# Side-chain swaps in a minibinder against a thioesterase family protein

The target is a thioesterase family protein domain from Gammaproteobacteria.

Target sequence: MSNETAVKPFYSCQIPVRWGDMDAYGHVNNTLYFRYFEEARFQWMLEKGLPLKSDTHPVVVTIGCTFMRPIFHPELLRIDVFLSEPGRSSFMVKYLVYTQSHPDTPAAEGYSKVVWVSAVDGKSVPLPDNVRCWFDPQ

Starting binder sequence: GQEVVERLRRELENAKRSFEEKLRKVAKTREEEDIEKLAMQAALRHWMFKADVYEALRETSDPEIREELYRILNEDLMFNMGLMAEIEALQ

A model of the two together, with the target as the first chain:
């Protein structure tokens, strides 16, 4: 039996599903998964010491989500975050969404491409040193 | 409390009107550089606005105000997703 496939997420957080997140069919509105991804990003960036407002900011230029099973209220989500593919000004983010009610398999999988830009003119800038170091080994 | 909610709602409505105008202008020319610039402006606005709402969330424990702030976040998300889809359609 092999256990080498377990990958430690870069960041993990818990996000409660709010009653207002439900659609008319009684499960989480598909677009609200992106709000959960945004919350995870803001929490991880704050925990890593990045200010919410700065001369440069991360922005998301591509997003997507694959829904594997519906999520209902009440629920507590665990969002596992993985980073990869660093470039000069960008990197990729993967999200795995788990529910406390069925924690062994993901309910959804998402991704985003993040680009660092100037707050002044919106042009891409190199990743800050304190962001690039996230990709250092260990 | 309620004053910050009203300010953030006004900012979001102003952004909607501003980007509707920008979309109309870019749609007339469909220049790739202008489309790319519009997409980056939309992304920057979205990040900055979220930062303001999350700052407000960190400053209040009032559940009614917090619920309003989450509604604003959801509205902003829907606006931004719709805007990005419209920008993509220009290509």
């Amino acid at each position: 039996m092999s256990n080498e496939t377990a990958v430690k997420p870069f960041y993990s957080c818990q996000i409660p599903v709010r009653w207002g997140d439900m659609d008319a069919y009684g499960h989480v509105n598909n677009t609200l998964y992106f709000r959960y991804f945004e919350e995870a990003r803001f929490q991880w960036m704050l925990e890593k010491g990045l200010p919410l407002k700065s001369d440069t900011h991360p922005v998301v230029v591509t997003i997507g989500c694959t829904f594997m099973r519906p999520i209902f209220h009440p629920e507590l989500l665990r969002i596992d975050v993985f980073l990869s593919e660093p470039g000069r000004s960008s990197f990729m983010v993967k999200y795995l969404v788990y529910t406390q009610s069925h924690p062994d398999t993901p309910a959804a999988e998402g991704y985003s491409k993040v680009v660092w830009v100037s707050a002044v003119d919106g042009k891409s800038v190199p990743l800050p040193d304190n962001v690039r170091c996230w990709f250092d080994p260990q | 409390g309620q004053e910050v909610v009203e300010r953030l709602r006004r900012e979001l409505e102003n952004a909607k009107r501003s980007f509707e105008e920008k979309l109309r202008k870019v749609a007339k020319t469909r220049e790739e550089e202008d489309i790319e610039k519009l997409a980056m402006q939309a992304a920057l606005r979205h990040w900055m606005f979220k930062a303001d709402v999350y700052e407000a969330l960190r400053e209040t424990s009032d559940p009614e105000i917090r619920e309003e702030l989450y509604r604003i976040l959801n509205e902003d998300l829907m606006f931004n997703m719709g805007l990005m889809a419209e920008i993509e359609a220009l290509q």

All structures and binding effects described here were computed, and none has been checked by experiment.

## Trial 1: Y54R

Binder Tyr54, on helix 2, rested against target Glu39 and Phe42. After Y54R, the binder was predicted to bind far more loosely.

The variant could not be placed reliably on the target, so there were no new contacts to read. Arginine might seem a good partner for a glutamate, but it probably could not replace the aromatic packing against target Phe42. The starting design remained the parent sequence.

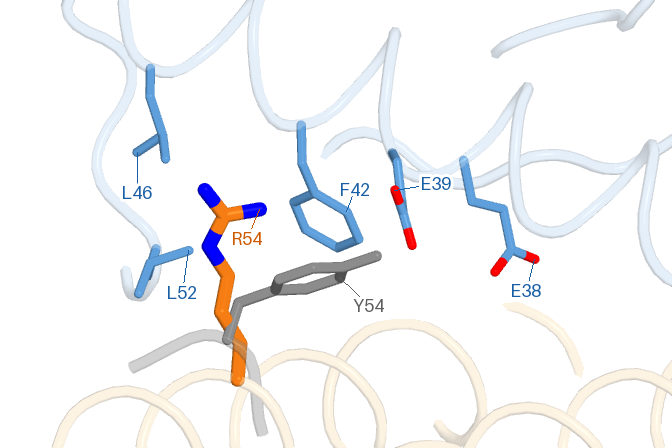
Y54R near target Glu38, Glu39, Phe42, Leu46 and Leu52, with the old side chain gray, the new one orange and target residues blue. In every panel, a dashed line is a polar contact in that particular model; the text follows the consensus of the predictions, so the two can differ.

## Trial 2: Y70D

Binder Tyr70, on helix 3, lay against target Arg18 and Arg35. Judged against the parent sequence, the Y70D variant's predicted hold was neither firmer nor looser.

Aspartate formed salt bridges with both arginines and a backbone hydrogen bond with target Arg35. However, it sat near the like charges of target Asp21 and Glu39, and binder Glu67 lost its bridge to target Arg18. The gains and costs may have cancelled, and the swap was dropped.

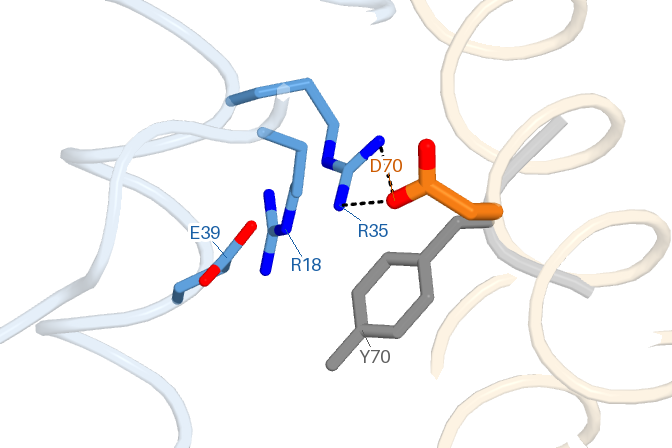
Y70D with target Arg18, Arg35 and Glu39.

## Trial 3: W47M

On helix 2, binder Trp47 touched target Phe42, His57 and Pro58, and hydrogen-bonded to His57 and the target's Leu52 backbone. Adding W47M was expected to make little difference to binding.

Methionine retained only the packing against target His57. The contacts do not explain why losing so much cost so little. Tryptophan stayed.

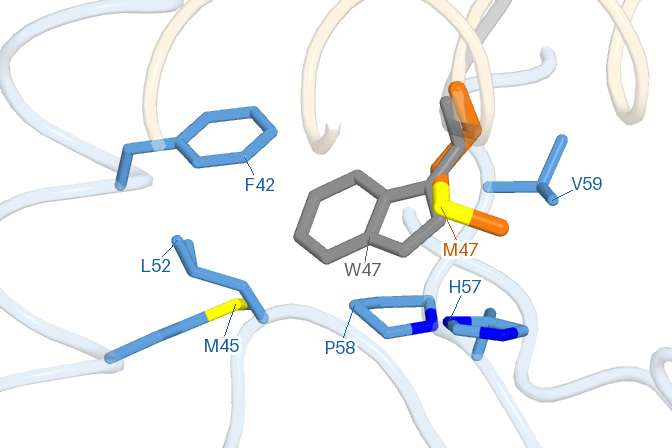
W47M among target Phe42, Met45, Leu52, His57, Pro58 and Val59.

## Trial 4: M48F

Binder Met48, on helix 2, leaned on target His57. Compared with the parent sequence, M48F was predicted to preserve affinity.

Phenylalanine reached target Lys53 as well as His57. The extra contact brought no evident benefit, suggesting that packing here contributed little, and the swap was not kept.

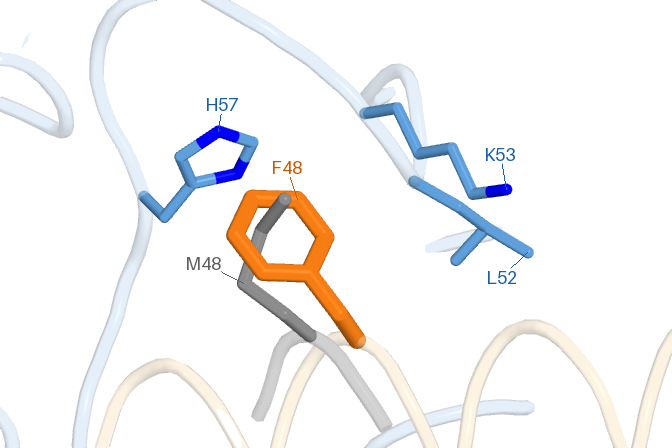
M48F beside target Leu52, Lys53 and His57.

## Trial 5: N74F

Binder Asn74, on helix 3, touched target Leu32 and hydrogen-bonded to target Arg35. For this binder, N74F was predicted to hinder binding severely.

No dependable bound arrangement emerged. Phenylalanine has no side-chain oxygen to accept a hydrogen bond from arginine, and its ring may also have been too bulky for the site. The swap was discarded.

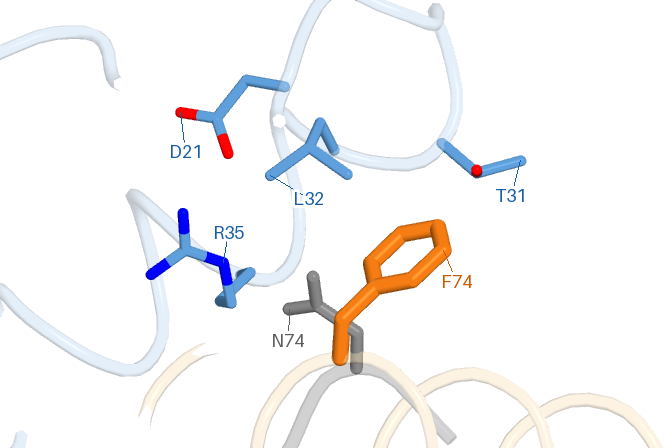
N74F with target Asp21, Thr31, Leu32 and Arg35.

## Trial 6: Y70A

This swap put alanine in place of binder Tyr70, the helix 3 ring lying against target Arg18 and Arg35. Y70A deserved a look because it greatly impaired modeled binding.

The binder's placement became uncertain. Alanine removed both the ring and its polar tip without offering the salt bridges that aspartate had, which probably left the arginines without a partner here. Tyrosine was retained.

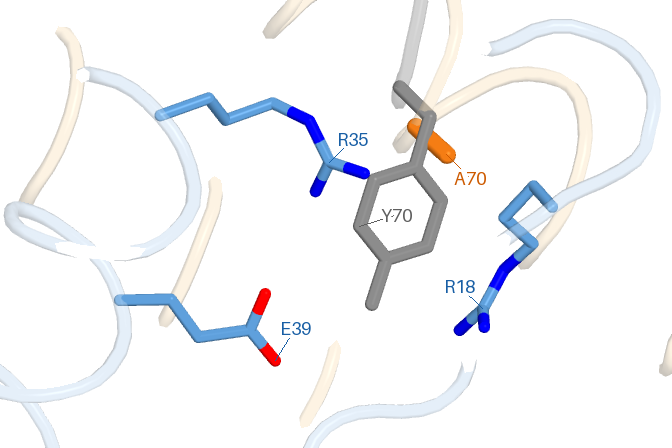
Y70A near target Arg18, Arg35 and Glu39.

## Trial 7: N74D

Binder Asn74, which contacted target Leu32 and hydrogen-bonded to target Arg35, became aspartate. After N74D, the binder was expected to bind as before.

The similarly sized side chain still touched target Leu32 and now formed a salt bridge with Arg35. Repulsion from nearby target Asp21 may have offset that attraction. The parent sequence was unchanged.

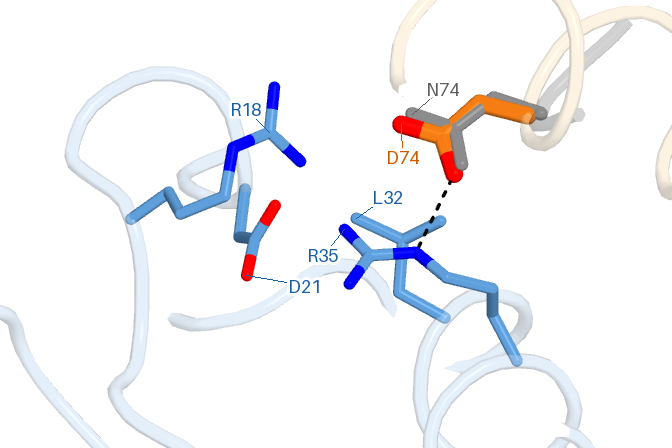
N74D among target Arg18, Asp21, Leu32 and Arg35.

## Trial 8: Y70L

Leucine replaced binder Tyr70, opposite target Arg18 and Arg35. Judged against the parent sequence, the Y70L variant's computed hold was much looser.

There was no trustworthy complex to inspect, and the swap was dropped. With aspartate tolerated but alanine and leucine both costly, hydrophobic bulk seemed insufficient. The arginines apparently needed either a negative charge or tyrosine's polar aromatic side chain, whose flat face can attract a cation.

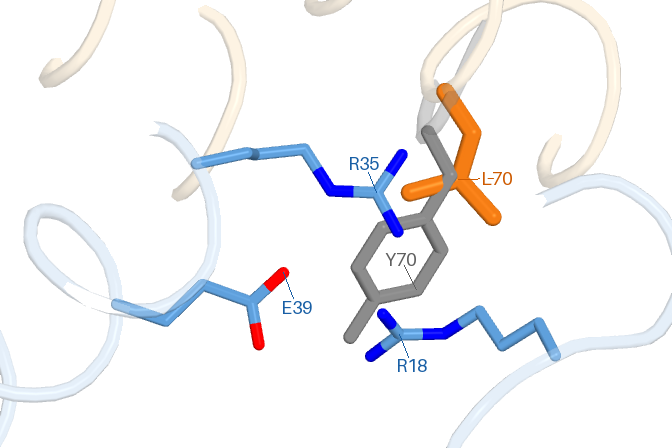
Y70L beside target Arg18, Arg35 and Glu39.

## Trial 9: N74K

Lysine replaced binder Asn74, the neighbor of target Leu32 and hydrogen-bond partner of target Arg35. Adding N74K was expected to make binding weaker.

Lysine kept the contact with target Leu32 but lost the hydrogen bond, while binder Leu44 picked up target His57. A positive side chain is a poor partner for arginine, so position 74 probably needed an acceptor oxygen, which both asparagine and aspartate supply. Asparagine stayed.

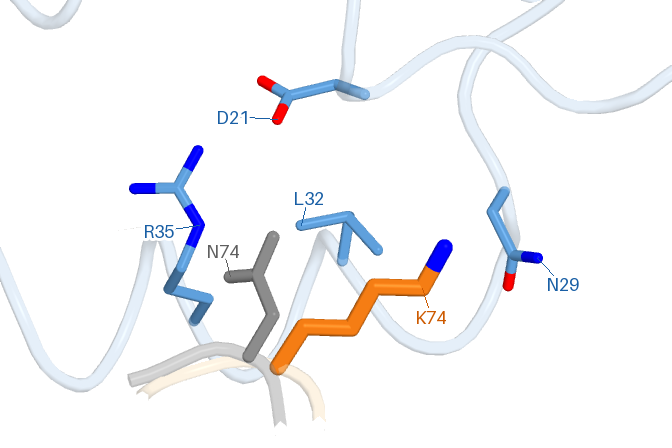
N74K with target Asp21, Asn29, Leu32 and Arg35.

## Trial 10: M48N

Binder Met48, resting on target His57, was changed to the shorter, polar asparagine. Relative to the parent sequence, M48N was predicted to leave affinity about the same.

Asparagine only grazed target Lys53 and His57, and elsewhere binder Leu77 gained contact with target Leu32. Since neither adding nor removing bulk mattered much, position 48 looked permissive. The swap was not adopted.

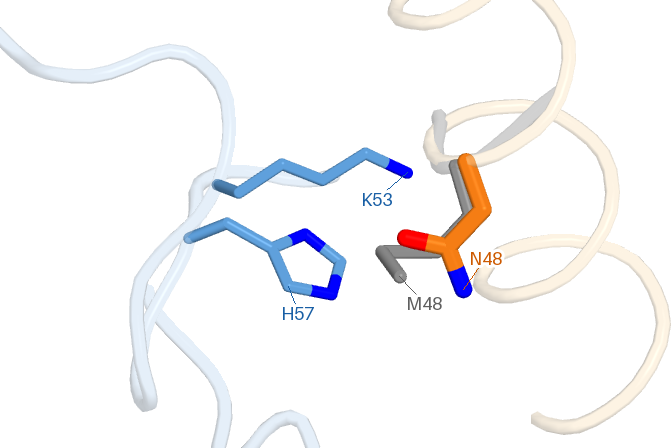
M48N near target Lys53 and His57.

## Trial 11: L44V

Binder Leu44, on helix 2, sat against target Ala119. For this binder, L44V was predicted to help binding.

Valine contacted target His57 instead, and binder Leu77 gained target Leu32. A shorter side chain that branches at its beta carbon may have fitted better against the target strand carrying His57. That contact alone was no guarantee, since it had also appeared with N74K. L44V entered the parent sequence.

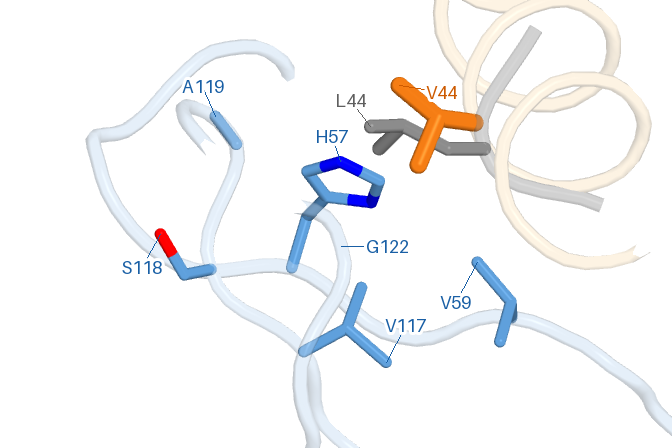
L44V among target His57, Val59, Val117, Ser118, Ala119 and Gly122.

## Trial 12: V44I

The binder's new Val44, touching target His57, was extended to isoleucine. The point to note about V44I was that it hardly moved predicted binding.

Isoleucine made the same contact. Both residues are beta-branched, unlike leucine, which suggests that shape near the backbone mattered more than overall size. Valine was kept.

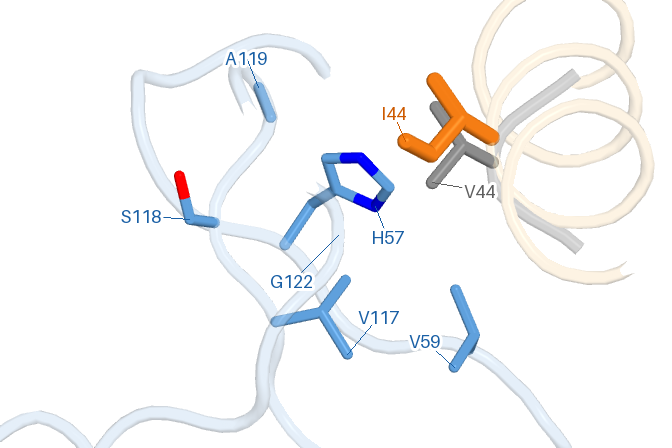
V44I with target His57, Val59, Val117, Ser118, Ala119 and Gly122.

## Trial 13: W47Y

In the current parent sequence, binder Trp47 touched target Met45, His57 and Pro58 and hydrogen-bonded to the target's Leu52 backbone. After W47Y, the binder was predicted to bind more tightly.

Tyrosine nestled among target Phe42, Leu52, His57 and Pro58 and preserved the backbone hydrogen bond. Its smaller ring may have suited this largely hydrophobic pocket while still supplying a donor. The predicted gain came even though binder Met40 lost target Val117 and binder His46 lost its hydrogen bond to target Glu38. The parent sequence became L44V+W47Y.

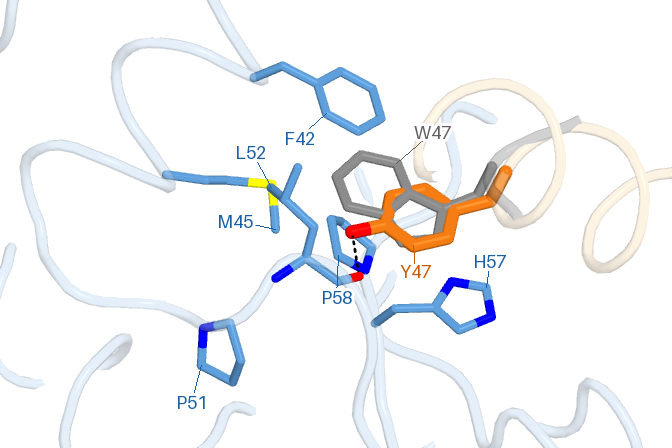
W47Y among target Phe42, Met45, Pro51, Leu52, His57 and Pro58.

## Trial 14: K50A

Binder Lys50, on helix 2, lay along target Glu38 and Phe42, forming a salt bridge with Glu38 but sitting close to positively charged target Arg41. Judged against the parent sequence, the K50A variant's predicted hold was firmer.

Alanine still touched target Phe42, and binder Ala51 now did too. Binder His46 regained its hydrogen bond to target Glu38, while binder Met78 lost target Thr31. Relief from repulsion and a closer fit around the phenylalanine may have outweighed the lost salt bridge. The parent sequence became L44V+W47Y+K50A.

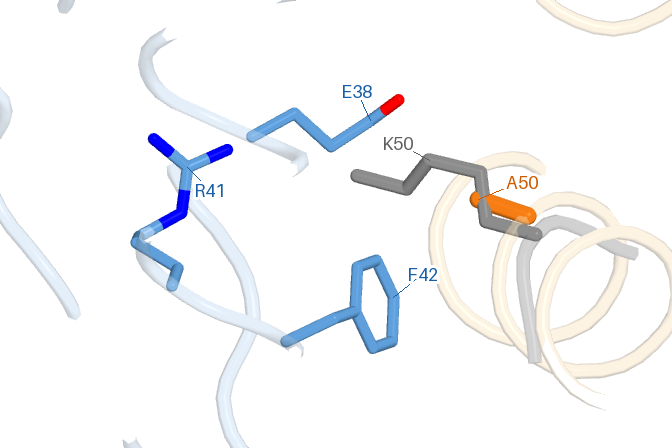
K50A beside target Glu38, Arg41 and Phe42.

## Trial 15: A43G

Binder Ala43, on helix 2, set its methyl group against target Val59. Adding A43G was expected to leave binding much as it was.

Glycine scarcely reached that valine, and binder Met48 lost contact with target His57. These contacts were presumably minor contributors. Alanine stayed in the parent sequence.

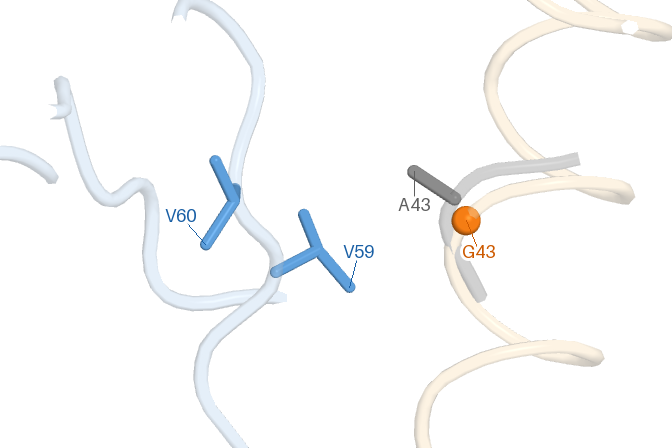
A43G near target Val59 and Val60.

## Trial 16: M48L

Binder Met48 now touched both target Lys53 and His57. Compared with the parent sequence, M48L was predicted to maintain affinity.

Leucine kept both contacts, and binder Ala51 gained one with target Lys53. This fitted the earlier impression that position 48 was indifferent to side-chain shape. The swap was not carried forward.

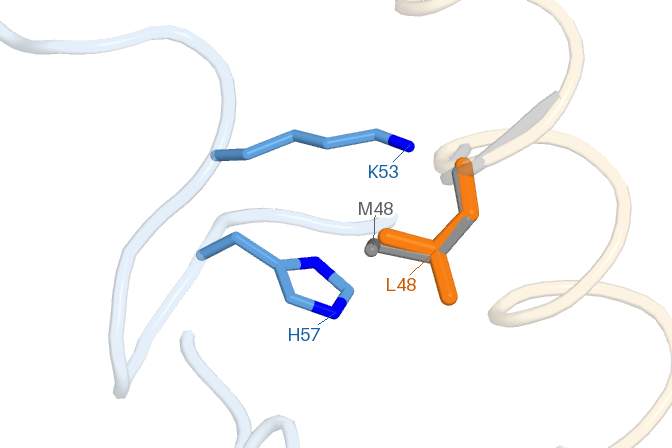
M48L with target Lys53 and His57.

## Trial 17: Y47H

Binder Tyr47 was surrounded by target Phe42, Met45, Leu52, His57 and Pro58, with a hydrogen bond to the Leu52 backbone. For this binder, Y47H was computed to be roughly binding-neutral.

Histidine touched target Phe42, His57 and Pro58 and hydrogen-bonded to the backbones of Leu52 and Pro58. Binder Ala51 traded target Phe42 for Leu52 and Lys53, and binder Asp52 gained packing against that lysine. Another single ring with a donor apparently served as well, perhaps because added hydrogen bonding offset reduced packing. Tyrosine was retained.

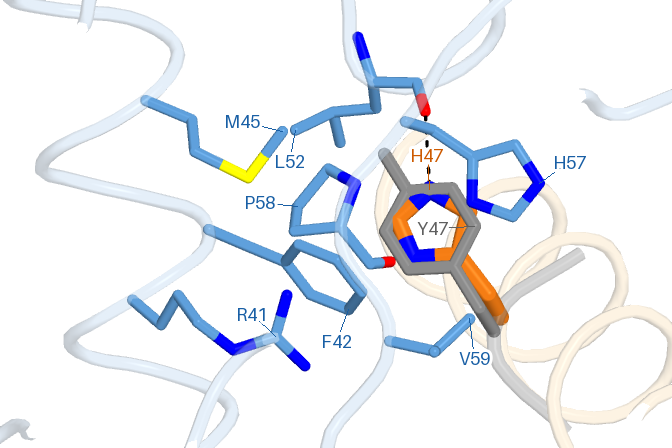
Y47H among target Phe42, Met45, Leu52, His57 and Pro58.

## Trial 18: M81N

Binder Met81, on helix 3, rested on target Phe34 and Ile63. M81N was worth noting because it left modeled binding essentially unmoved.

Asparagine made only glancing contact with target Thr31 and Phe34. The methionine's hydrophobic packing was probably peripheral to the interaction. The swap was not kept.

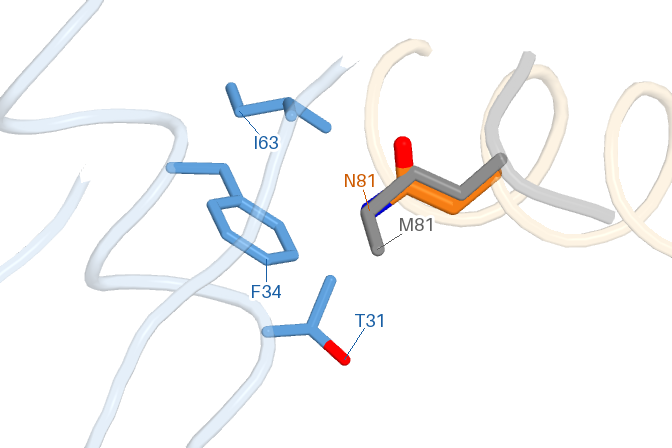
M81N beside target Thr31, Phe34 and Ile63.

## The final design

The best design was L44V+W47Y+K50A, with every swap on helix 2. It was predicted to bind far better than the starting binder, and its interface was modeled with confidence.

Final binder sequence: GQEVVERLRRELENAKRSFEEKLRKVAKTREEEDIEKLAMQAAVRHYMFAADVYEALRETSDPEIREELYRILNEDLMFNMGLMAEIEALQ

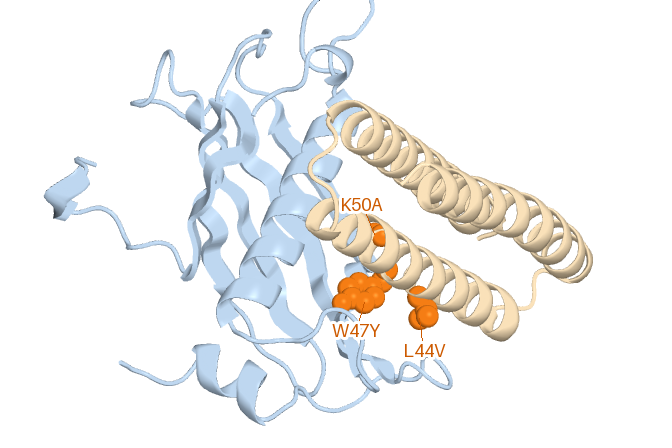
The whole final complex, with the target pale blue, the binder pale orange and the side chains changed by L44V+W47Y+K50A as orange spheres.

## What this target wants from a binder

On binder helix 2, the predictions favored a close fit around target Phe42 and His57. Position 47 did best with a single aromatic ring, tyrosine or histidine, that could hydrogen-bond to the target backbone. Position 44 preferred beta-branched valine or isoleucine to leucine. Position 50 favored a small, neutral alanine over lysine near target Arg41, even at the price of a salt bridge. Binder Tyr54 appeared important, although arginine was the only alternative tried.

On helix 3, the predictions favored suitable partners for target Arg18 and Arg35: tyrosine or aspartate at binder position 70, and asparagine or aspartate at 74. Negative charge brought no net gain, perhaps because acidic target residues lay nearby. Binder positions 43, 48 and 81 tolerated every swap tried.

The choices to avoid, according to the predictions, were arginine at binder position 54, aliphatic alanine or leucine at 70, and bulky phenylalanine or positively charged lysine at 74.